Phosphopantetheine adenylyltransferase, here from Cyanobacteriota, is an enzyme of coenzyme A biosynthesis. The site in question combined its N-terminus, one face of a helix, and neighbouring strands and loops.

Target sequence: MTAAIALFGTSADPPTVGHGSILRWLGDRFEGVVVWVADNPFKQHRAPLPHRAAMMERAIADVRNPRVVLHQEFSRPRTVETLALVAARWPDRPLVLAVGTDVVGQIPSWYRAAEVLQRAELLVMPRAGVSLSPETVAQLEALGGKLHWASAEVPPVSSTGYRDRGDRASVIPSVAAYIEREGLY

Starting nanobody, numbered sequentially along the chain: QVQLQESGGGLVQPGGSLRLSCAASGFTVSNYPMGWFRQAPGKEREFVAASNSSSGSTNYADSVKGRFTISTDNAKNTVYLQMNSLNSGDTAVYYCAASNFGLFATRFGDDYAYWGQGTQVTVSS

Computed backbone of the complex, before any changes:
Amino acid sequence: MTAAIALFGTSADPPTVGHGSILRWLGDRFEGVVVWVADNPFKQHRAPLPHRAAMMERAIADVRNPRVVLHQEFSRPRTVETLALVAARWPDRPLVLAVGTDVVGQIPSWYRAAEVLQRAELLVMPRAGVSLSPETVAQLEALGGKLHWASAEVPPVSSTGYRDRGDRASVIPSVAAYIEREGLY
Amino acid sequence: QVQLQESGGGLVQPGGSLRLSCAASGFTVSNYPMGWFRQAPGKEREFVAASNSSSGSTNYADSVKGRFTISTDNAKNTVYLQMNSLNSGDTAVYYCAASNFGLFATRFGDDYAYWGQGTQVTVSS
């Protein structure tokens, strides 16, 4: 069995069935899945952080896997800071950072990107219609990255698609009910 | 081109032993998780054993744990399955597989991109 901890940070604005598929896939393969809702100061979030965390709790509950846990106490503006907190909590566990294909190309511009890649191996989660160029892969490897490719089947939905087009099938019923009750989006 | 070729199957009596071999070409076995799966007639393919020699990780199905051992010979680019204390429930076609999901010895067949042709193992008195 792998001793590795999978790490999944996301804006969850709102969490979609795509997030649910990722969490289910990770929960089946890793003995621990650490989830946090990102609070990026350089990004405009439509819903406040407490609401996004509440929605993520509901998405996690729908996965029905006790290995998948929201650890909002680890959320920091910079991923390297979150990784340091997780490493301190589980010092003997290898860390695997799960990221979508649409985000992986941004990692070289992250604060202390080489340290992020030193602390965790990357697990690239597929995104429909998105691929990484060989140049991007080479850049990540030059920074010390070790890349792995998930076999997950992720529905072609996004939080942006939900917010912009109202695609109601993008979210699970418990998240949809929360959104309606709280008047979000 | 990635190719996997199993060998070493055959007829064996209950309690006996066999060693299966999987010769790989087109890639280096030490760089990728390698797995063994099996399929009995009328049944779905099931996981047997996996290893990732770069991480030292191994994984075994409960039904074979303690009886089967997966190993690699990097110089020969070959993966082995040593099968001891065989019983009739071990009768199946055995498949070698290679994964491009390189983190650990995964038990999930969907994580494996390349498959061999299979070798028959028959346990009968």

All structures were modelled, so every effect on binding is a prediction rather than a measurement.

The starting nanobody served as the current lead, though it had no reliable placement on the target and so no contacts to assign. The first candidate changed its CDR3 with Gly102Leu/Leu103Ser/Arg107Ser/Phe108Tyr. It ranked lower. Its placement was also uncertain, leaving no structural explanation.

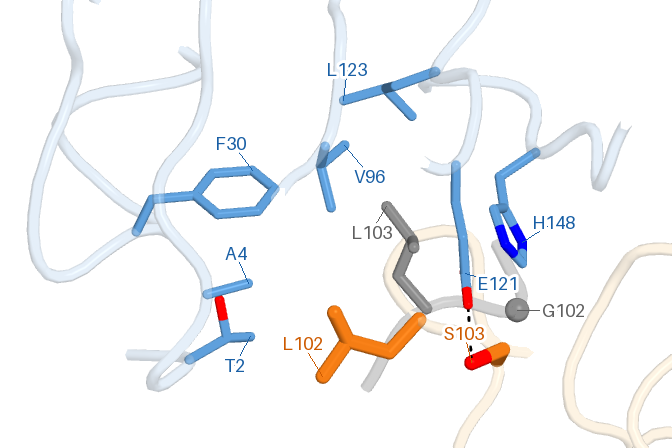
Leu103Ser and Gly102Leu, with old side chains in gray, new ones in orange and target residues, including Phe30, Val96 and Leu123, in blue. The close-ups each come from a single predicted structure, whose polar contacts are dashed; the text goes by what most predictions agree on, which may be fewer bonds.

Ser55Val/Gly56Arg altered two CDR2 residues with no known partners. The pair was predicted to be harmful, and the nanobody still found no definite site.

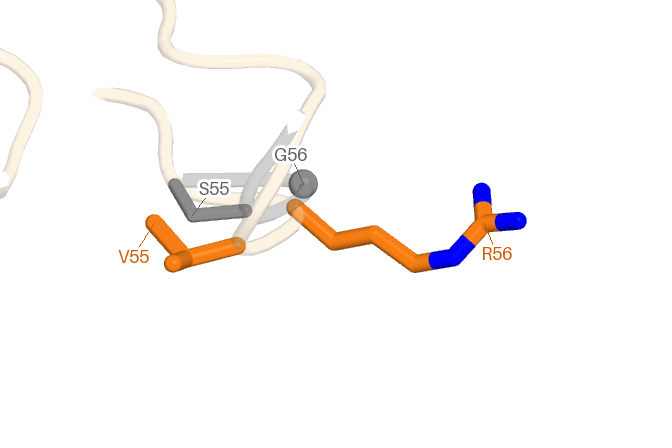
Ser55Val and Gly56Arg, with no target residue near enough to draw.

Asn59Thr/Phe101Tyr/Gly102Ala/Asp110Asn spanned both loops of the same unplaced design. This set was expected to hurt, again without a trustworthy model to show why.

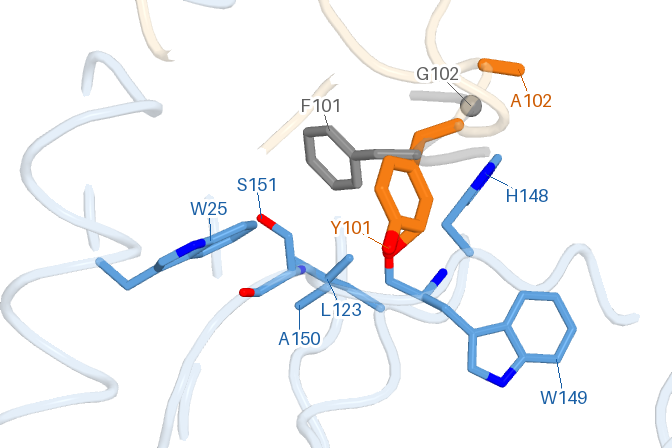
Phe101Tyr and Gly102Ala beside the target's Trp25, Leu123 and His148.

Next came Pro33Ser/Ser54Arg, in CDR1 and CDR2, where neither original residue had an assignable contact. The candidate ranked higher and became the current lead. It took up a defined position, with Arg54 forming a salt bridge to the target's Glu121 and Ser33 making no consistent contact. The charge pair plausibly anchored the nanobody, although removing the proline may also have mattered.

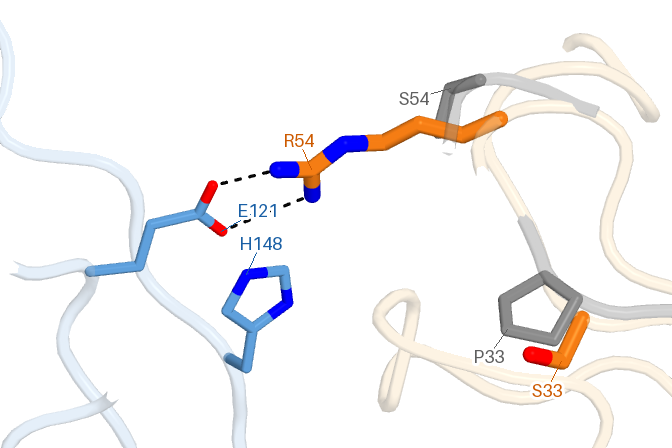
Ser54Arg and Pro33Ser with the target's Glu121 and His148.

Gly56Arg replaced a CDR2 glycine that had no stable partner. It was predicted to be harmless but no improvement, and was not kept. The arginine found no partner either. Elsewhere, the binder's Asp110 gained a salt bridge to target Arg29, while Phe101 lost its packing against target Phe30 and the Gly102 backbone lost a hydrogen bond to target His148. These shifts may have cancelled out.

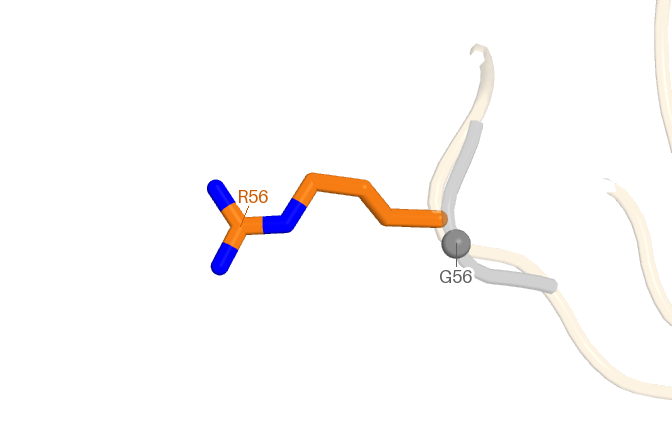
Gly56Arg, with no target residue within drawing range.

Asp111Tyr exchanged a CDR3 aspartate that made a salt bridge to the target's Arg29 and a hydrogen bond to its Ser151. Binding was predicted to weaken sharply, and the nanobody could no longer be placed reliably. Tyrosine is bulky and uncharged, so the likely cause was the loss of a compact carboxylate that served both partners.

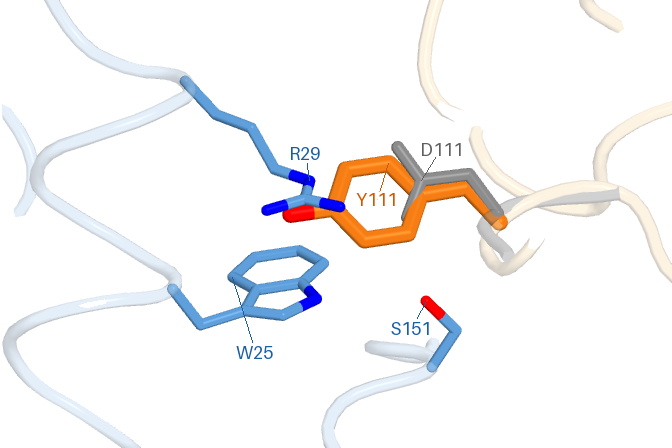
Asp111Tyr, laid onto the earlier design's pose, with the target's Trp25, Arg29 and Ser151.

Phe101Ser removed a CDR3 ring that rested against the target's Trp25, Phe30 and Leu123. The change was predicted to be helpful and was carried forward. Ser101 hydrogen-bonded to target His148, and Asp111 now packed against target Arg29. In exchange, the backbones of Gly102 and Asp110 lost their hydrogen bonds to target His148 and Ser151, respectively, and Phe104 left target Thr2. A small polar residue may have let the loop sit more comfortably, even at the cost of hydrophobic contact.

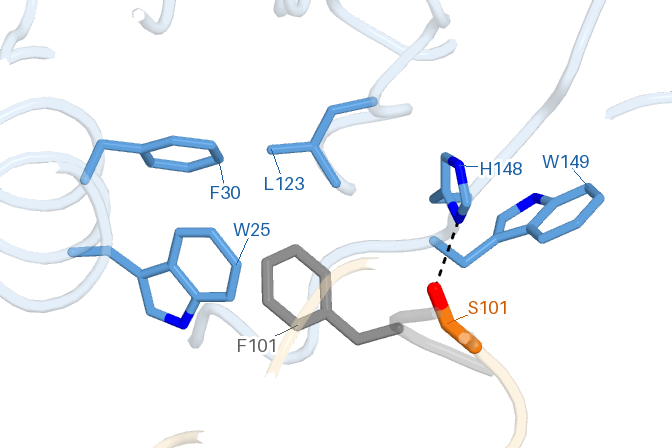
Phe101Ser among the target's Trp25, Phe30, Leu123 and His148.

Phe104Tyr/Asp110Glu changed a ring lying on the target's Trp25, Arg29 and Phe30, along with an aspartate that only grazed its Ser151. This candidate ranked higher and took over as the current lead. Tyr104 kept the same helix contacts, while Glu110 formed a salt bridge to target Arg29. Glutamate's extra methylene probably made that charge easier to reach, though the two changes were not tested separately.

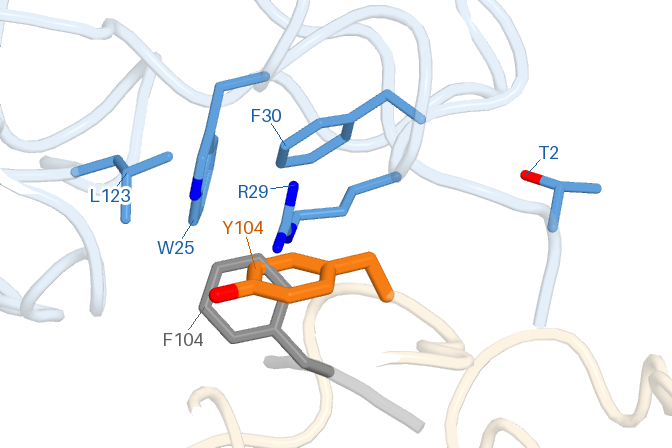
Phe104Tyr against the target's Trp25, Arg29 and Phe30.

Ser101Phe/Tyr104Phe restored two original phenylalanines. In the current lead, Ser101 only brushed target His148, and Tyr104 lay along the helix. The pair was expected to hurt and was dropped. The nanobody shifted: Phe101 met the target's Trp25 and Leu123, Phe104 traded target Trp25 for Thr2, and Asp111 stopped packing against target Arg29. The two rings may have competed for the same hydrophobic patch.

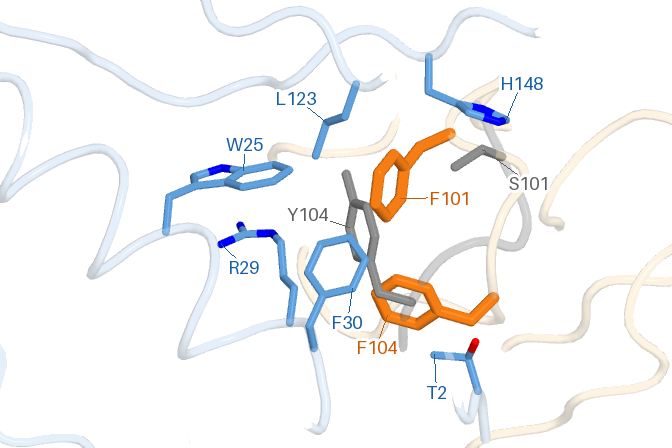
Tyr104Phe and Ser101Phe with the target's Thr2, Trp25, Arg29, Phe30 and Leu123.

Arg54Lys/Phe108Gly replaced the arginine that paired with target Glu121 and leaned on Met1, plus a CDR3 ring covering the target's Asp28 and Arg29. It ranked far lower, with no dependable binding geometry. Lysine keeps the charge but lacks arginine's flat, forked hydrogen-bonding group, while glycine removes the packing surface and loosens the backbone. Either could have been responsible.

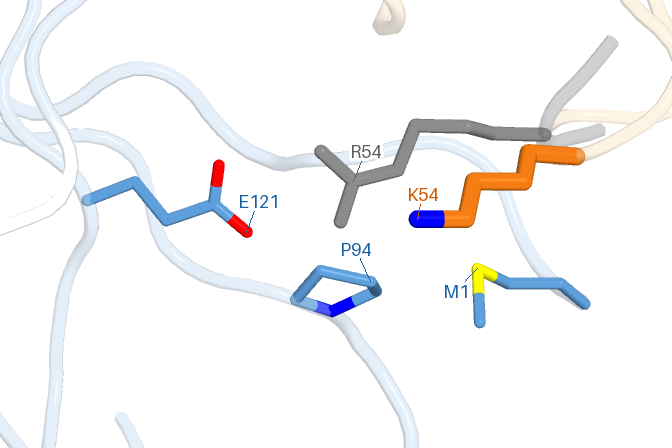
Arg54Lys, laid onto the earlier design's pose, near the target's Met1, Pro94 and Glu121.

In Ser33Thr/Asn100Arg/Ser101Phe/Ala105Val, the first two positions had no steady partners, while Ser101 and Ala105 lightly touched the target's His148 and Arg29, respectively. The combination was predicted to be very harmful, and the placement became uncertain. Phenylalanine at 101 was a reasonable suspect, but a long, charged arginine beside it could also have disturbed the loop.

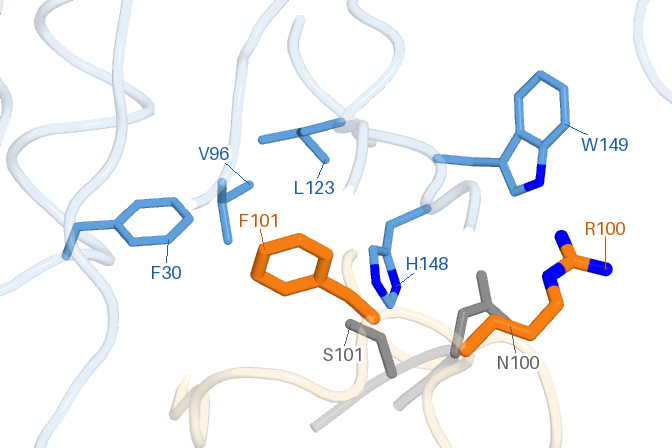
Ser101Phe and Asn100Arg near the target's Phe30, Leu123, His148 and Trp149.

Arg54Leu/Ser101Phe put hydrophobic residues in place of the arginine contacting target Met1 and Glu121 and the serine beside target His148. Predicted binding fell steeply, and no convincing complex emerged. Leucine cannot form a salt bridge, a loss that probably compounded the cost of a ring at 101.

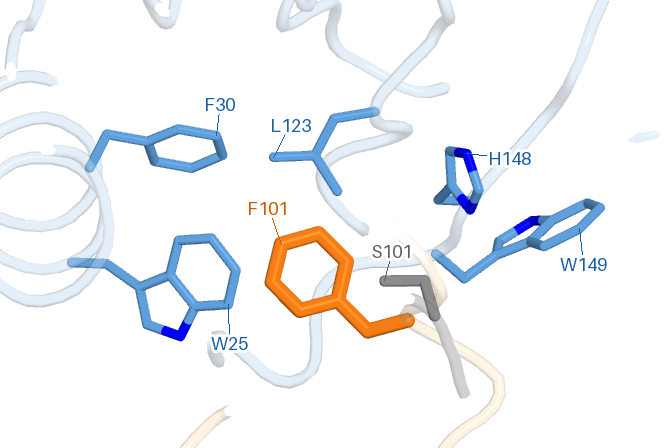
Ser101Phe with the target's Trp25, Phe30, Leu123 and His148.

Tyr104His/Phe108Leu altered both rings on the target helix, the first lying on Trp25, Arg29 and Phe30 and the second on Asp28 and Arg29. This was expected to hurt badly, and the nanobody lost its defined position. Histidine is smaller and more polar than tyrosine, and leucine has no flat face, suggesting that broad aromatic packing mattered at one or both positions.

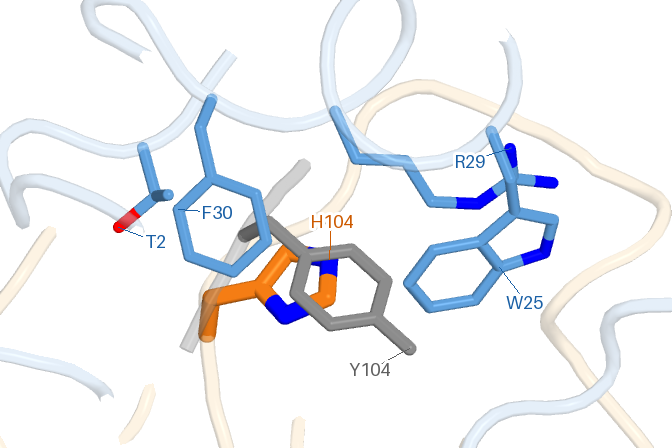
Tyr104His beside the target's Thr2, Trp25, Arg29 and Phe30.

Ser53Pro/Gly56Arg/Ala105Val involved two CDR2 residues without stable contacts and the alanine that skimmed target Arg29. It ranked higher and became the current lead. The contacts did not explain the gain, since Pro53 and Arg56 had no steady partners and Val105 remained marginal. Stiffening of CDR2 was one possibility.

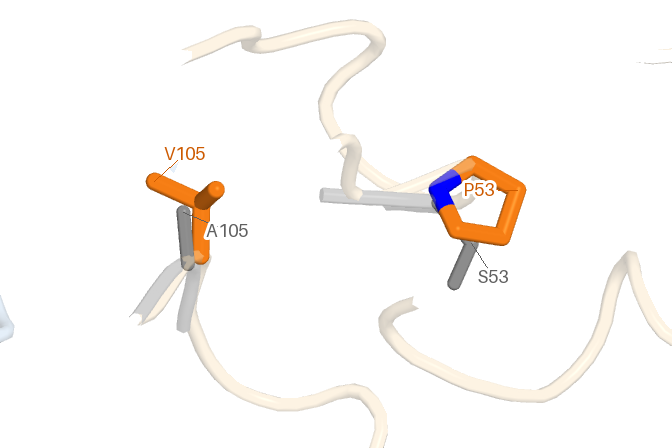
Ala105Val and Ser53Pro, with no target residue close enough to show.

With Asn31Thr/Asn52Ser/Ser55Val/Ser101Thr, neither asparagine had been engaged, Ser55 had rested on target Ala3, and Ser101 had hydrogen-bonded to target His148. The set was predicted to strengthen binding, and all of it was kept. Thr101 preserved the hydrogen bond and also packed against the histidine. Val55 only grazed the target's Thr2 and Ala3, while Thr31 and Ser52 made no lasting contact. Threonine's added methyl group offered a plausible explanation, though its contribution was not isolated.

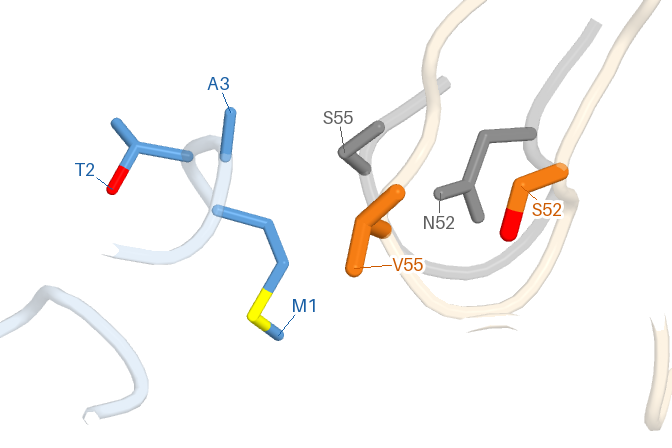
Ser55Val and Asn52Ser near the target's Met1, Thr2 and Ala3.

Ser99Asn/Asn100Pro changed a CDR3 serine with no regular partner and an asparagine just touching target Trp149. The ranking was essentially unchanged, so the current lead stayed. Asn99 remained unengaged, Pro100 brushed target His148, and Leu103 gained packing against target Glu121. Meanwhile, Arg56 lost a contact it had by then acquired with target Met1, perhaps making this an even trade.

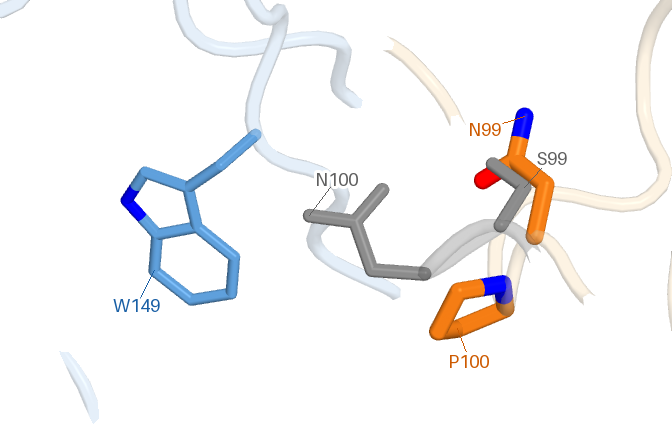
Asn100Pro and Ser99Asn beside the target's Trp149.

The best design ranked far above the start and had a confidently predicted interface. It carried Asn31Thr/Pro33Ser in CDR1, Asn52Ser/Ser53Pro/Ser54Arg/Ser55Val/Gly56Arg in CDR2, and Phe101Thr/Phe104Tyr/Ala105Val/Asp110Glu in CDR3.

Final sequence: QVQLQESGGGLVQPGGSLRLSCAASGFTVSTYSMGWFRQAPGKEREFVAASSPRVRSTNYADSVKGRFTISTDNAKNTVYLQMNSLNSGDTAVYYCAASNTGLYVTRFGEDYAYWGQGTQVTVSS

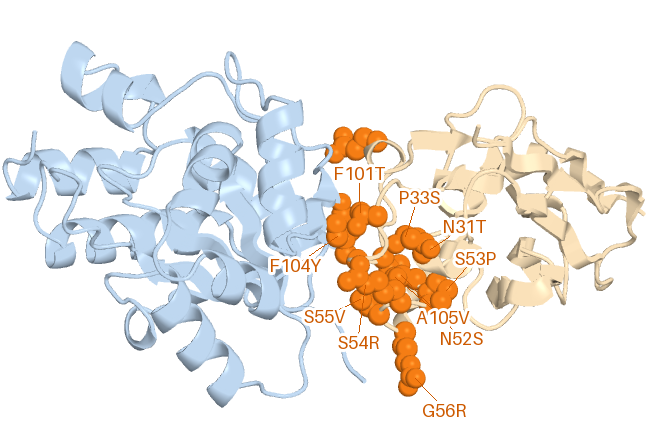
The whole final complex, with the target pale blue, the binder pale orange and side chains that differ from the start as orange spheres.

Overall, the predictions favored a binder that surrounded the target's Arg29 with acids and aromatic rings. Asp111 and Glu110 both paired with its charge, and Asp111, which also hydrogen-bonded to target Ser151, had the clearest individual support. Tyr104 and Phe108 covered the helix around that arginine, with Tyr104 extending to target Leu123. On the strands, the models preferred a small hydroxyl-bearing residue at binder position 101 facing target His148, alongside Leu103 packing against target Val96 and His148. In CDR2, they favored Arg54 opposite target Glu121, with Arg56 making a peripheral contact at the N-terminus.

The changes to avoid, by these predictions, were trading the acid at 111 for a bulky neutral residue and returning phenylalanine to 101. Replacing Arg54 or shrinking the rings at 104 and 108 also looked costly, although that evidence came only from combined changes.